Student: The target is an Ig-like domain-containing protein from Rhabditida: MEDGSSPSRRPYIRLTSFLNNVTKNAGDEVRFKCEAAGNPLPLQFSWLKNHAPVEKNRKTKIKNREYWSRLVITDLEVLDSGYYQCVVSNSFASVNTTAVLRN

The starting nanobody, numbered sequentially along its chain, is: QVQLQESGGGLVQAGGSLRLSCAASGRIRIILSMGWYRQAPGKERELVATITSRGSTDYADSVRGRFTIARDNAKNTVYLQMNSLNPEDTAVYYCNALVLLRGTRGPGVYWGQGTQVTVSS

Folding the sequences together gives this model.
Amino acid sequence: MEDGSSPSRRPYIRLTSFLNNVTKNAGDEVRFKCEAAGNPLPLQFSWLKNHAPVEKNRKTKIKNREYWSRLVITDLEVLDSGYYQCVVSNSFASVNTTAVLRN
Amino acid sequence: QVQLQESGGGLVQAGGSLRLSCAASGRIRIILSMGWYRQAPGKERELVATITSRGSTDYADSVRGRFTIARDNAKNTVYLQMNSLNPEDTAVYYCNALVLLRGTRGPGVYWGQGTQVTVSS
Repeated sequence: MEDGSSPSRRPYIRLTSFLNNVTKNAGDEVRFKCEAAGNPLPLQFSWLKNHAPVEKNRKTKIKNREYWSRLVITDLEVLDSGYYQCVVSNSFASVNTTAVLRN
Repeated sequence: QVQLQESGGGLVQAGGSLRLSCAASGRIRIILSMGWYRQAPGKERELVATITSRGSTDYADSVRGRFTIARDNAKNTVYLQMNSLNPEDTAVYYCNALVLLRGTRGPGVYWGQGTQVTVSS
């Protein structure tokens, strides 16, 4: 029996925002926000730095919500520079966006 | 390109234990993370546990302390040890993996077909 839940019948995933390259000074803070829409839910957000998972710690925080994720890195150092990606997925497919952080 | 095969599901009495396995095969350069999701009838698929290539784990609050995720990199396999099971844990359990494929530029996410876990009271 179909109950009129149209979104569940048409799977997709799409970024609704993209990461942008950023230049920062030592001691600064960077905030990356990755936004998407899709069906079926939930959307899974994954953050990578230089093709490795970003690790949460005292200066690196990740916040996930239904349609977005935010990566915040405080007290920036030269070693935080790199190639950052957000990968967003559901059971249908995945998409990603990428940016360079320069300190 | 990548196949994920779950095993270890079944019927168990409340208070019991099960161990799920998920083996990844295909054109894999690096498995960046693996995890387990579950879906009960009429509900959205929800995260249960994940483990990254660096060994970092994350658990849903509802399973923390009862479930343990671990991996065997040599076999490209992840395990979910489920203890103190209760009827609310009844669901189809799906494995997923975030993978960097050979010959590609970007990562992709892959899912298994699922394995049924049923916990009777």

Tutor: The structures and outcomes we discuss are computed predictions, plausible but not verified by measurement.

Student: What does Leu32Tyr do to the interaction with the target?

Tutor: It is predicted to tighten it. In the binder's CDR1, Leu32 rests against target Leu48 and Pro53. Tyrosine keeps both and reaches target His51, adding packing and a hydrogen bond, so its longer, aromatic side chain probably suits this loop. Binder Pro107 and Val109 also gain backbone hydrogen bonds to target Asn96 and Ser94, and binder Glu44 meets target Pro42. This becomes the best design so far.

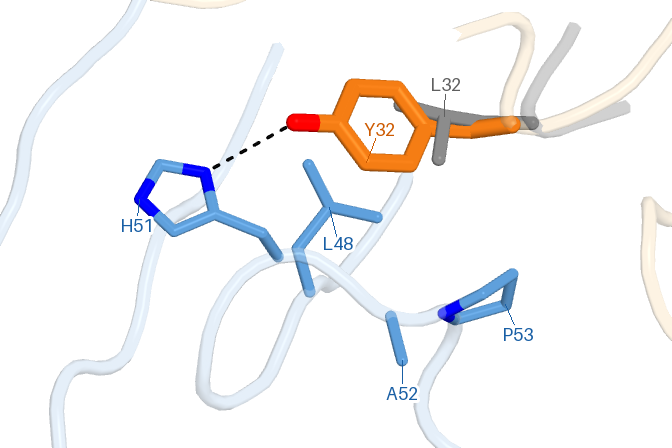
Leu32Tyr, with the old side chain gray, the new one orange, and target Leu48, His51, Ala52 and Pro53 blue. In every panel, a dashed line is a polar contact in that particular model; some don't hold up in repeat predictions, and the text doesn't count them.

Student: Is binding lost with Tyr32Asp/Arg102Pro?

Tutor: Yes, predicted binding declines sharply, and no reliable bound arrangement emerges. Aspartate puts a charge where the ring covered target Leu48 and Pro53. Arg102 in CDR3 had no stable contact, but proline could bend that loop. Either swap may be responsible, and neither is kept.

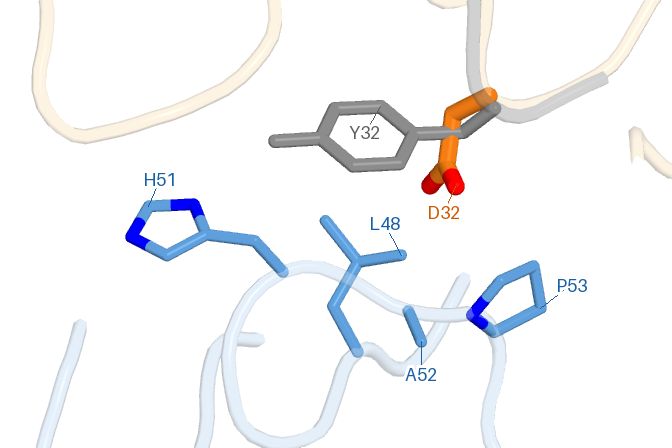
Tyr32Asp laid onto the earlier pose, beside target Leu48, His51 and Pro53.

Student: Does the Thr52Val/Gly108Val variant hold on more tightly?

Tutor: Seemingly not; its modelled grip loosens greatly, and its placement is uncertain. Thr52 in CDR2 lay against target Pro53, while Gly108 in CDR3 grazed target Val87 and Ser94. Losing threonine's hydroxyl or crowding the glycine site could each matter.

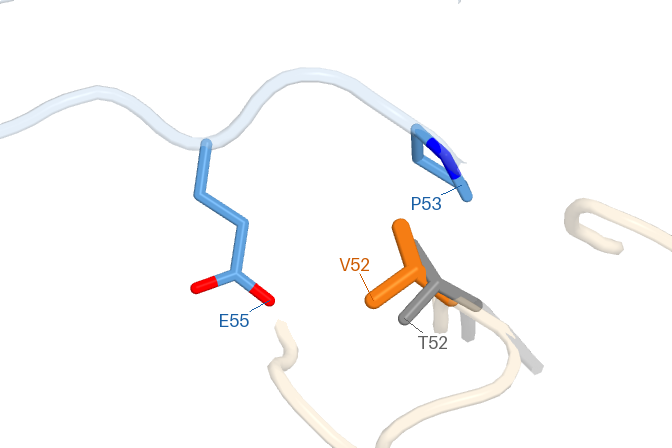
Thr52Val near target Pro53 and Glu55.

Student: What does Ser53Asn do to the interaction?

Tutor: It loosens it, according to the prediction. Either side chain at this CDR2 position only brushes target Pro53. The losses lie elsewhere, with no obvious local cause: binder Glu44 leaves target Leu41 and Pro42, and binder Val109 stops packing against target Ser94.

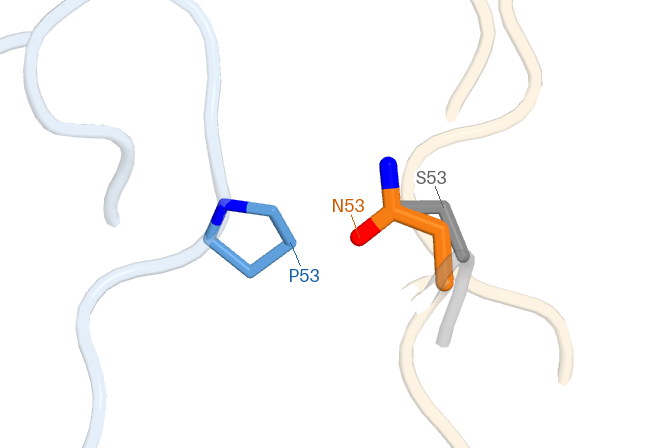
Ser53Asn beside target Pro53.

Student: Is binding lost with Tyr32Phe/Leu98Phe?

Tutor: Yes, computed binding falls steeply, leaving no dependable complex. Phe32 lacks the hydroxyl that could bond to target His51, and Phe98 may be too bulky where leucine met target Val87. This round cannot separate the two.

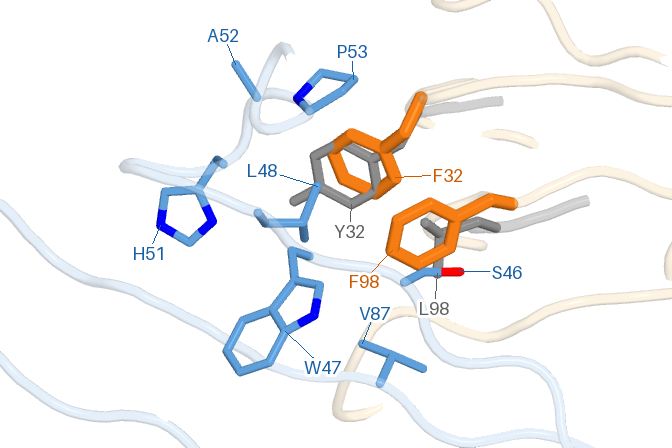
Tyr32Phe/Leu98Phe near target Leu48, His51, Pro53 and Val87.

Student: Does the Val109Arg variant hold on more tightly?

Tutor: Seemingly not; its predicted grip is far weaker. Val109 in CDR3 sat against target Ser89 and Ser94, with a backbone hydrogen bond to the latter. The long, charged arginine may be hard to accommodate in this particular design, but the structure is too uncertain to show why.

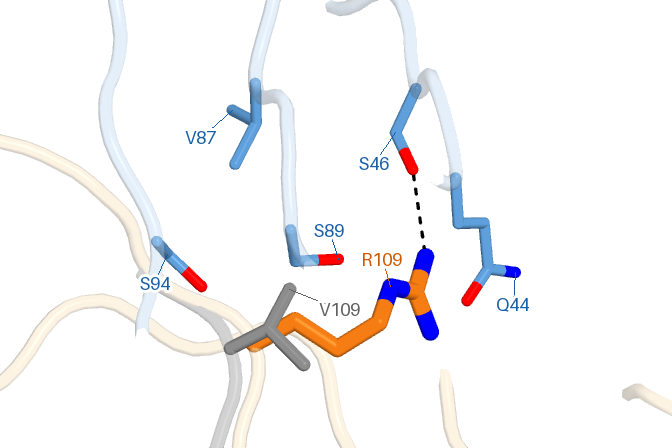
Val109Arg near target Gln44, Ser46, Ser89 and Ser94.

Student: What does Tyr32Thr/Leu100Met do to the interaction?

Tutor: It is expected to loosen it. Thr32 still touches target Leu48 and Pro53 but loses His51, which binder Met100 now leans against. The backbone hydrogen bonds to target Asn96 and Ser94 that arrived with tyrosine also vanish. Methionine apparently cannot make up for the missing ring.

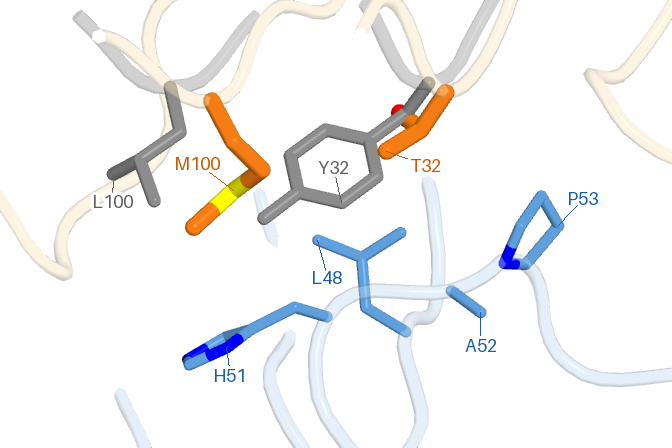
Tyr32Thr/Leu100Met beside target Leu48, His51 and Pro53.

Student: Is binding lost with Val109Leu?

Tutor: Yes, modelled binding drops heavily, and the nanobody finds no clear position. Leucine is still hydrophobic, but it branches farther from the backbone than valine, and may fit poorly against target Ser89 and Ser94.

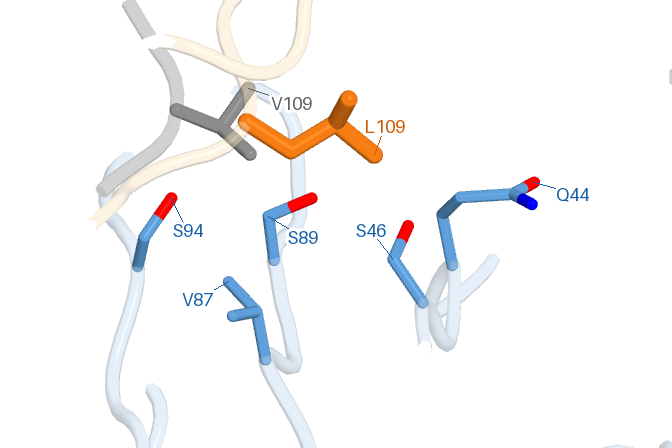
Val109Leu near target Val87, Ser89 and Ser94.

Student: Does the Ser53Asp/Ser56Asp variant hold on more tightly?

Tutor: Seemingly not; its computed hold is much looser, with no trustworthy complex. Binder Ser53 only skimmed target Pro53, and Ser56 had no lasting contact. Two new negative charges in CDR2 might repel target Glu55.

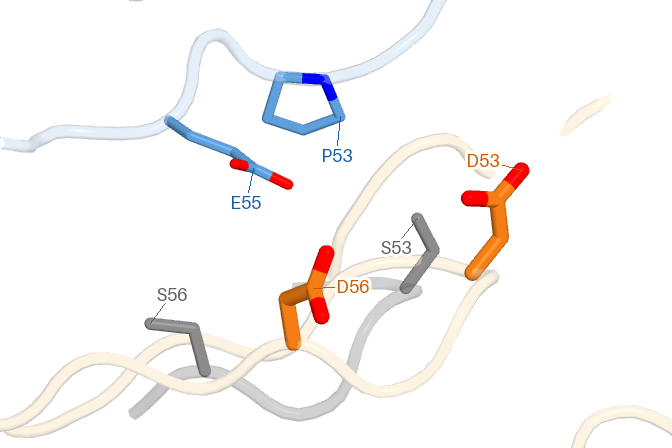
Ser53Asp/Ser56Asp near target Pro53 and Glu55.

Student: What does Ser53Asn/Val109Arg do to the interaction?

Tutor: It tightens it in the prediction, although each swap alone did harm. Asn53 now hydrogen-bonds to the backbone of target His51 and rests on Ala52, which binder Arg54 also reaches. Arg109 keeps the contact with target Ser89 and the backbone bond to Ser94, and adds hydrogen bonds to Gln44 and Ser46, polar partners that valine's side chain cannot bond with. Binder Tyr32 loses its hydrogen bond to target His51, and binder Glu44 leaves target Leu41 and Pro42. Perhaps the pair lets the nanobody settle a little differently. Both swaps join the best design so far.

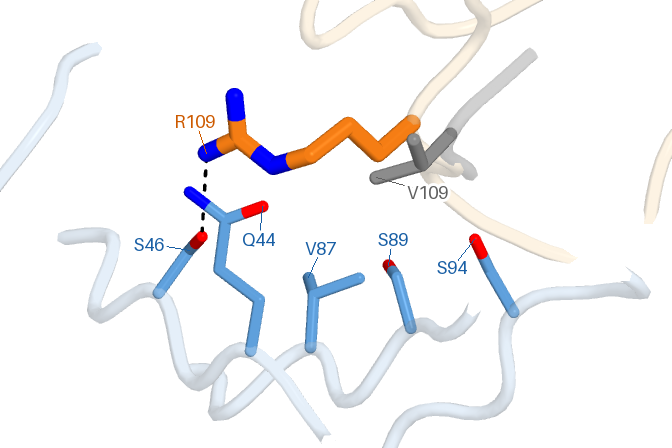
Val109Arg with target Gln44, Ser46, Ser89 and Ser94.

Student: Is binding lost with Leu98Ser?

Tutor: Yes, predicted binding declines severely, and no convincing complex forms. Leu98 in CDR3 covered target Leu48 and Val87. Small, polar serine probably leaves that hydrophobic patch unfilled.

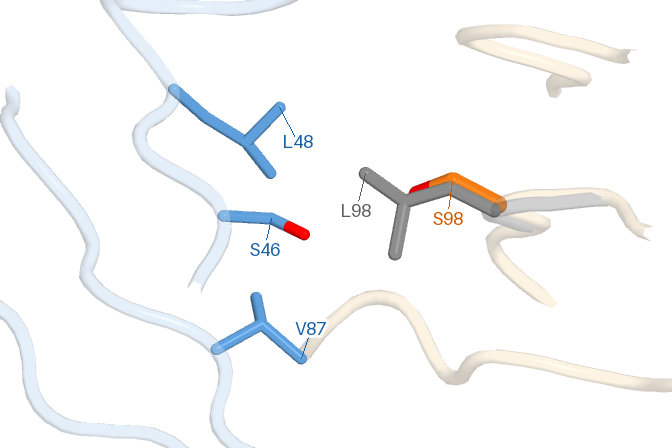
Leu98Ser laid onto the earlier pose, near target Ser46, Leu48 and Val87.

Student: Does the Arg54Phe/Leu98Ser variant hold on more tightly?

Tutor: Seemingly not; its modelled grip is far looser, and its position is unresolved. Binder Arg54 lay against target Ala52, and Leu98 against Leu48 and Val87. Leu98Ser is very damaging alone, so this round says little about phenylalanine.

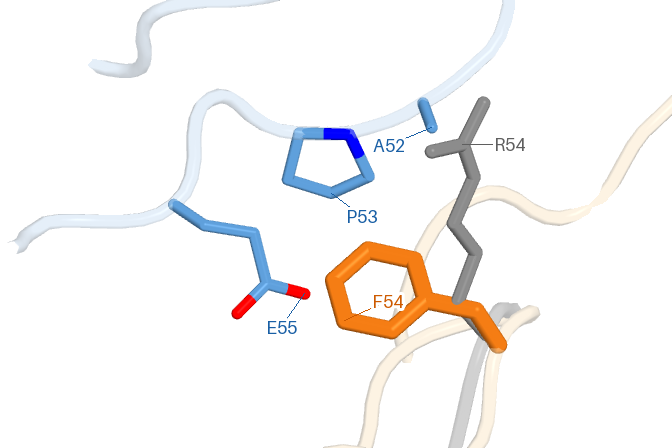
Arg54Phe laid onto the earlier pose, near target Ala52, Pro53 and Glu55.

Student: What does Ser33Glu/Thr52Ser do to the interaction?

Tutor: It is computed to tighten it. Binder position 33 has no stable target contact before or after, and Ser52 meets target Pro53 as threonine did. The contacts don't explain the gain, and neither swap can be credited alone. Both carry forward into the best design so far.

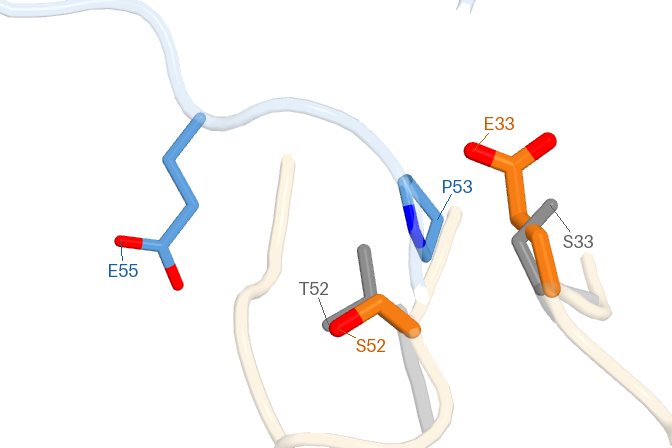
Ser33Glu/Thr52Ser near target Pro53 and Glu55.

Student: Is binding lost with Gly108Asn?

Tutor: Yes, expected binding falls a long way, with no settled arrangement. Gly108 made only glancing contact with target Val87 and Ser94. There may be no room for a side chain, or CDR3 may need glycine's backbone freedom.

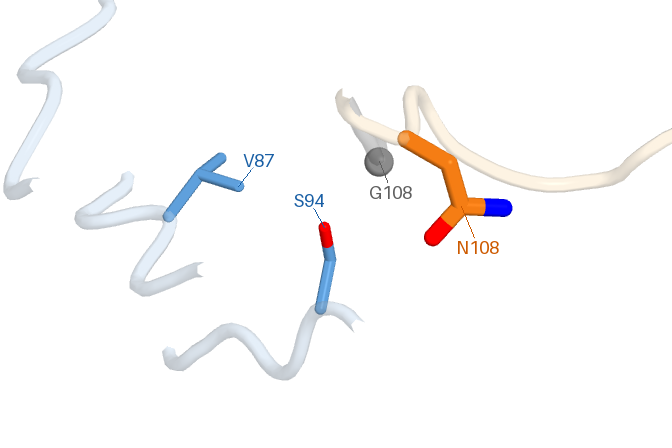
Gly108Asn beside target Val87 and Ser94.

Student: Does the Pro107Ile variant hold on more tightly?

Tutor: Seemingly not; its predicted grip weakens greatly. Pro107 nestled among target Leu48, Gln85, Val87 and Asn96, with a backbone hydrogen bond to Asn96. Isoleucine keeps only Val87. Binder Tyr32 regains its bond to target His51 but leaves Ala52 and Pro53, and binder Asn53 also leaves Ala52. Proline's compact ring likely both fills this spot and shapes the loop.

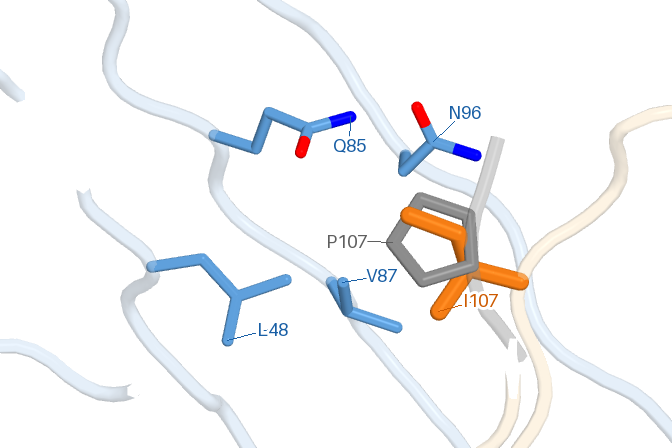
Pro107Ile among target Leu48, Gln85, Val87 and Asn96.

Student: What does Arg109Tyr do to the interaction?

Tutor: It loosens it drastically in the model, and the complex becomes uncertain. Arg109 stretched along target Gln44 and Ser89 and hydrogen-bonded to Ser46. A rigid ring probably cannot follow the same path.

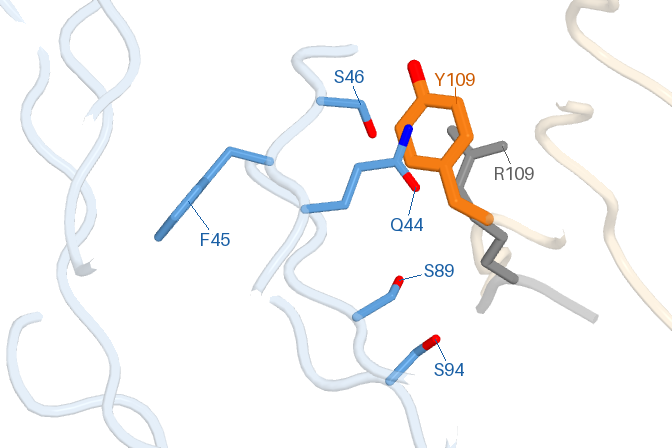
Arg109Tyr near target Gln44, Ser46, Ser89 and Ser94.

Student: Is binding lost with Pro107Ser?

Tutor: Yes, computed binding declines sharply. Serine keeps the backbone bond to target Asn96 and adds a hydrogen bond to Gln85, but all of proline's packing goes, and binder Asn53 slips off target Ala52. The new polar bond seems a poor trade for that snug fit.

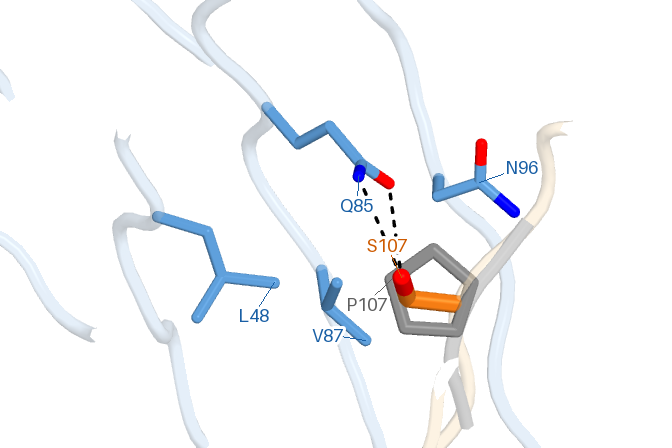
Pro107Ser among target Leu48, Gln85, Val87 and Asn96.

Student: Does the Tyr32Phe/Gly106Pro variant hold on more tightly?

Tutor: Seemingly not; its expected grip is much weaker, with no reliable placement. Tyr32 covered target Leu48, His51, Ala52 and Pro53, which phenylalanine could plausibly do too. Gly106 only grazed target Asn96, but proline could distort CDR3. Neither swap is tested alone, so the cause stays open.

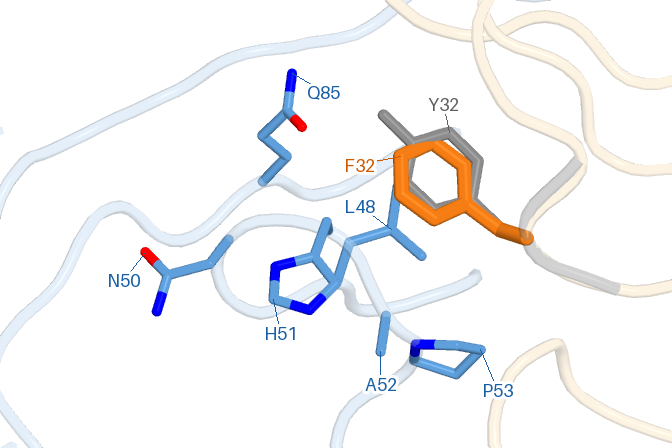
Tyr32Phe laid onto the earlier pose, beside target Leu48, His51, Ala52 and Pro53.

Student: What does Leu98Glu/Pro107Arg do to the interaction?

Tutor: It is predicted to loosen it severely, and no credible complex remains. Binder Leu98 and Pro107 both covered target Leu48 and Val87, and burying charges against those hydrophobic side chains is probably costly.

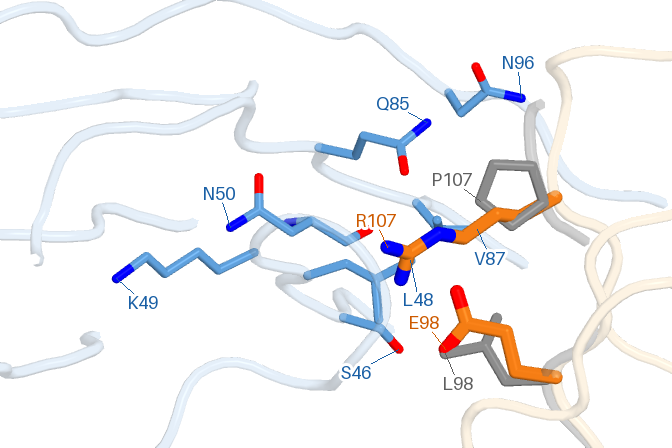
Leu98Glu/Pro107Arg laid onto the earlier pose, near target Leu48, Gln85, Val87 and Asn96.

Student: Which design is best overall?

Tutor: The one carrying Leu32Tyr/Ser33Glu/Thr52Ser/Ser53Asn/Val109Arg, which has a confidently modelled interface and is predicted to bind far better than the start: QVQLQESGGGLVQAGGSLRLSCAASGRIRIIYEMGWYRQAPGKERELVATISNRGSTDYADSVRGRFTIARDNAKNTVYLQMNSLNPEDTAVYYCNALVLLRGTRGPGRYWGQGTQVTVSS

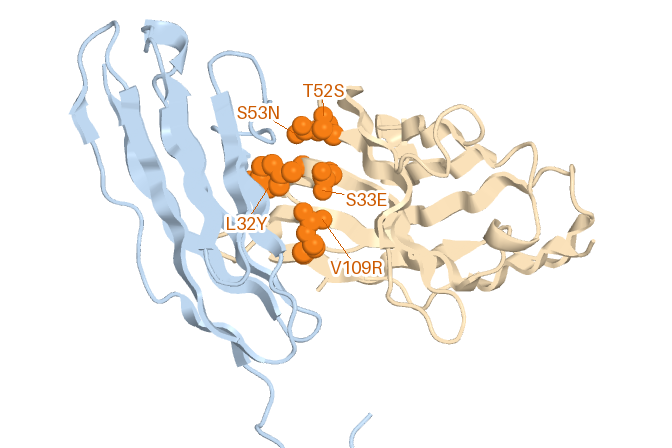
The final complex, with the target pale blue, the binder pale orange and the changed side chains as orange spheres.

Student: So what does this target want from a binder?

Tutor: The predictions favor close, nonpolar cover over target Leu48 and Val87, supplied by binder Leu98 and Pro107, with glycine kept at 108. Along the target loop from His51 to Pro53, they favor tyrosine at binder position 32 and a small hydroxyl-bearing residue at 52, where serine helps in company with Glu33. The target's polar Gln44 and Ser46 take hydrogen bonds from binder Tyr37 and Arg109, while CDR3 makes backbone bonds to Ser94 and Asn96. Binder Arg109 and Asn53 are favored only as a pair.

They argue against polar or charged replacements at binder positions 98 and 107, even isoleucine in place of that proline, a small residue at 32, leucine or tyrosine at 109, and paired aspartates at 53 and 56.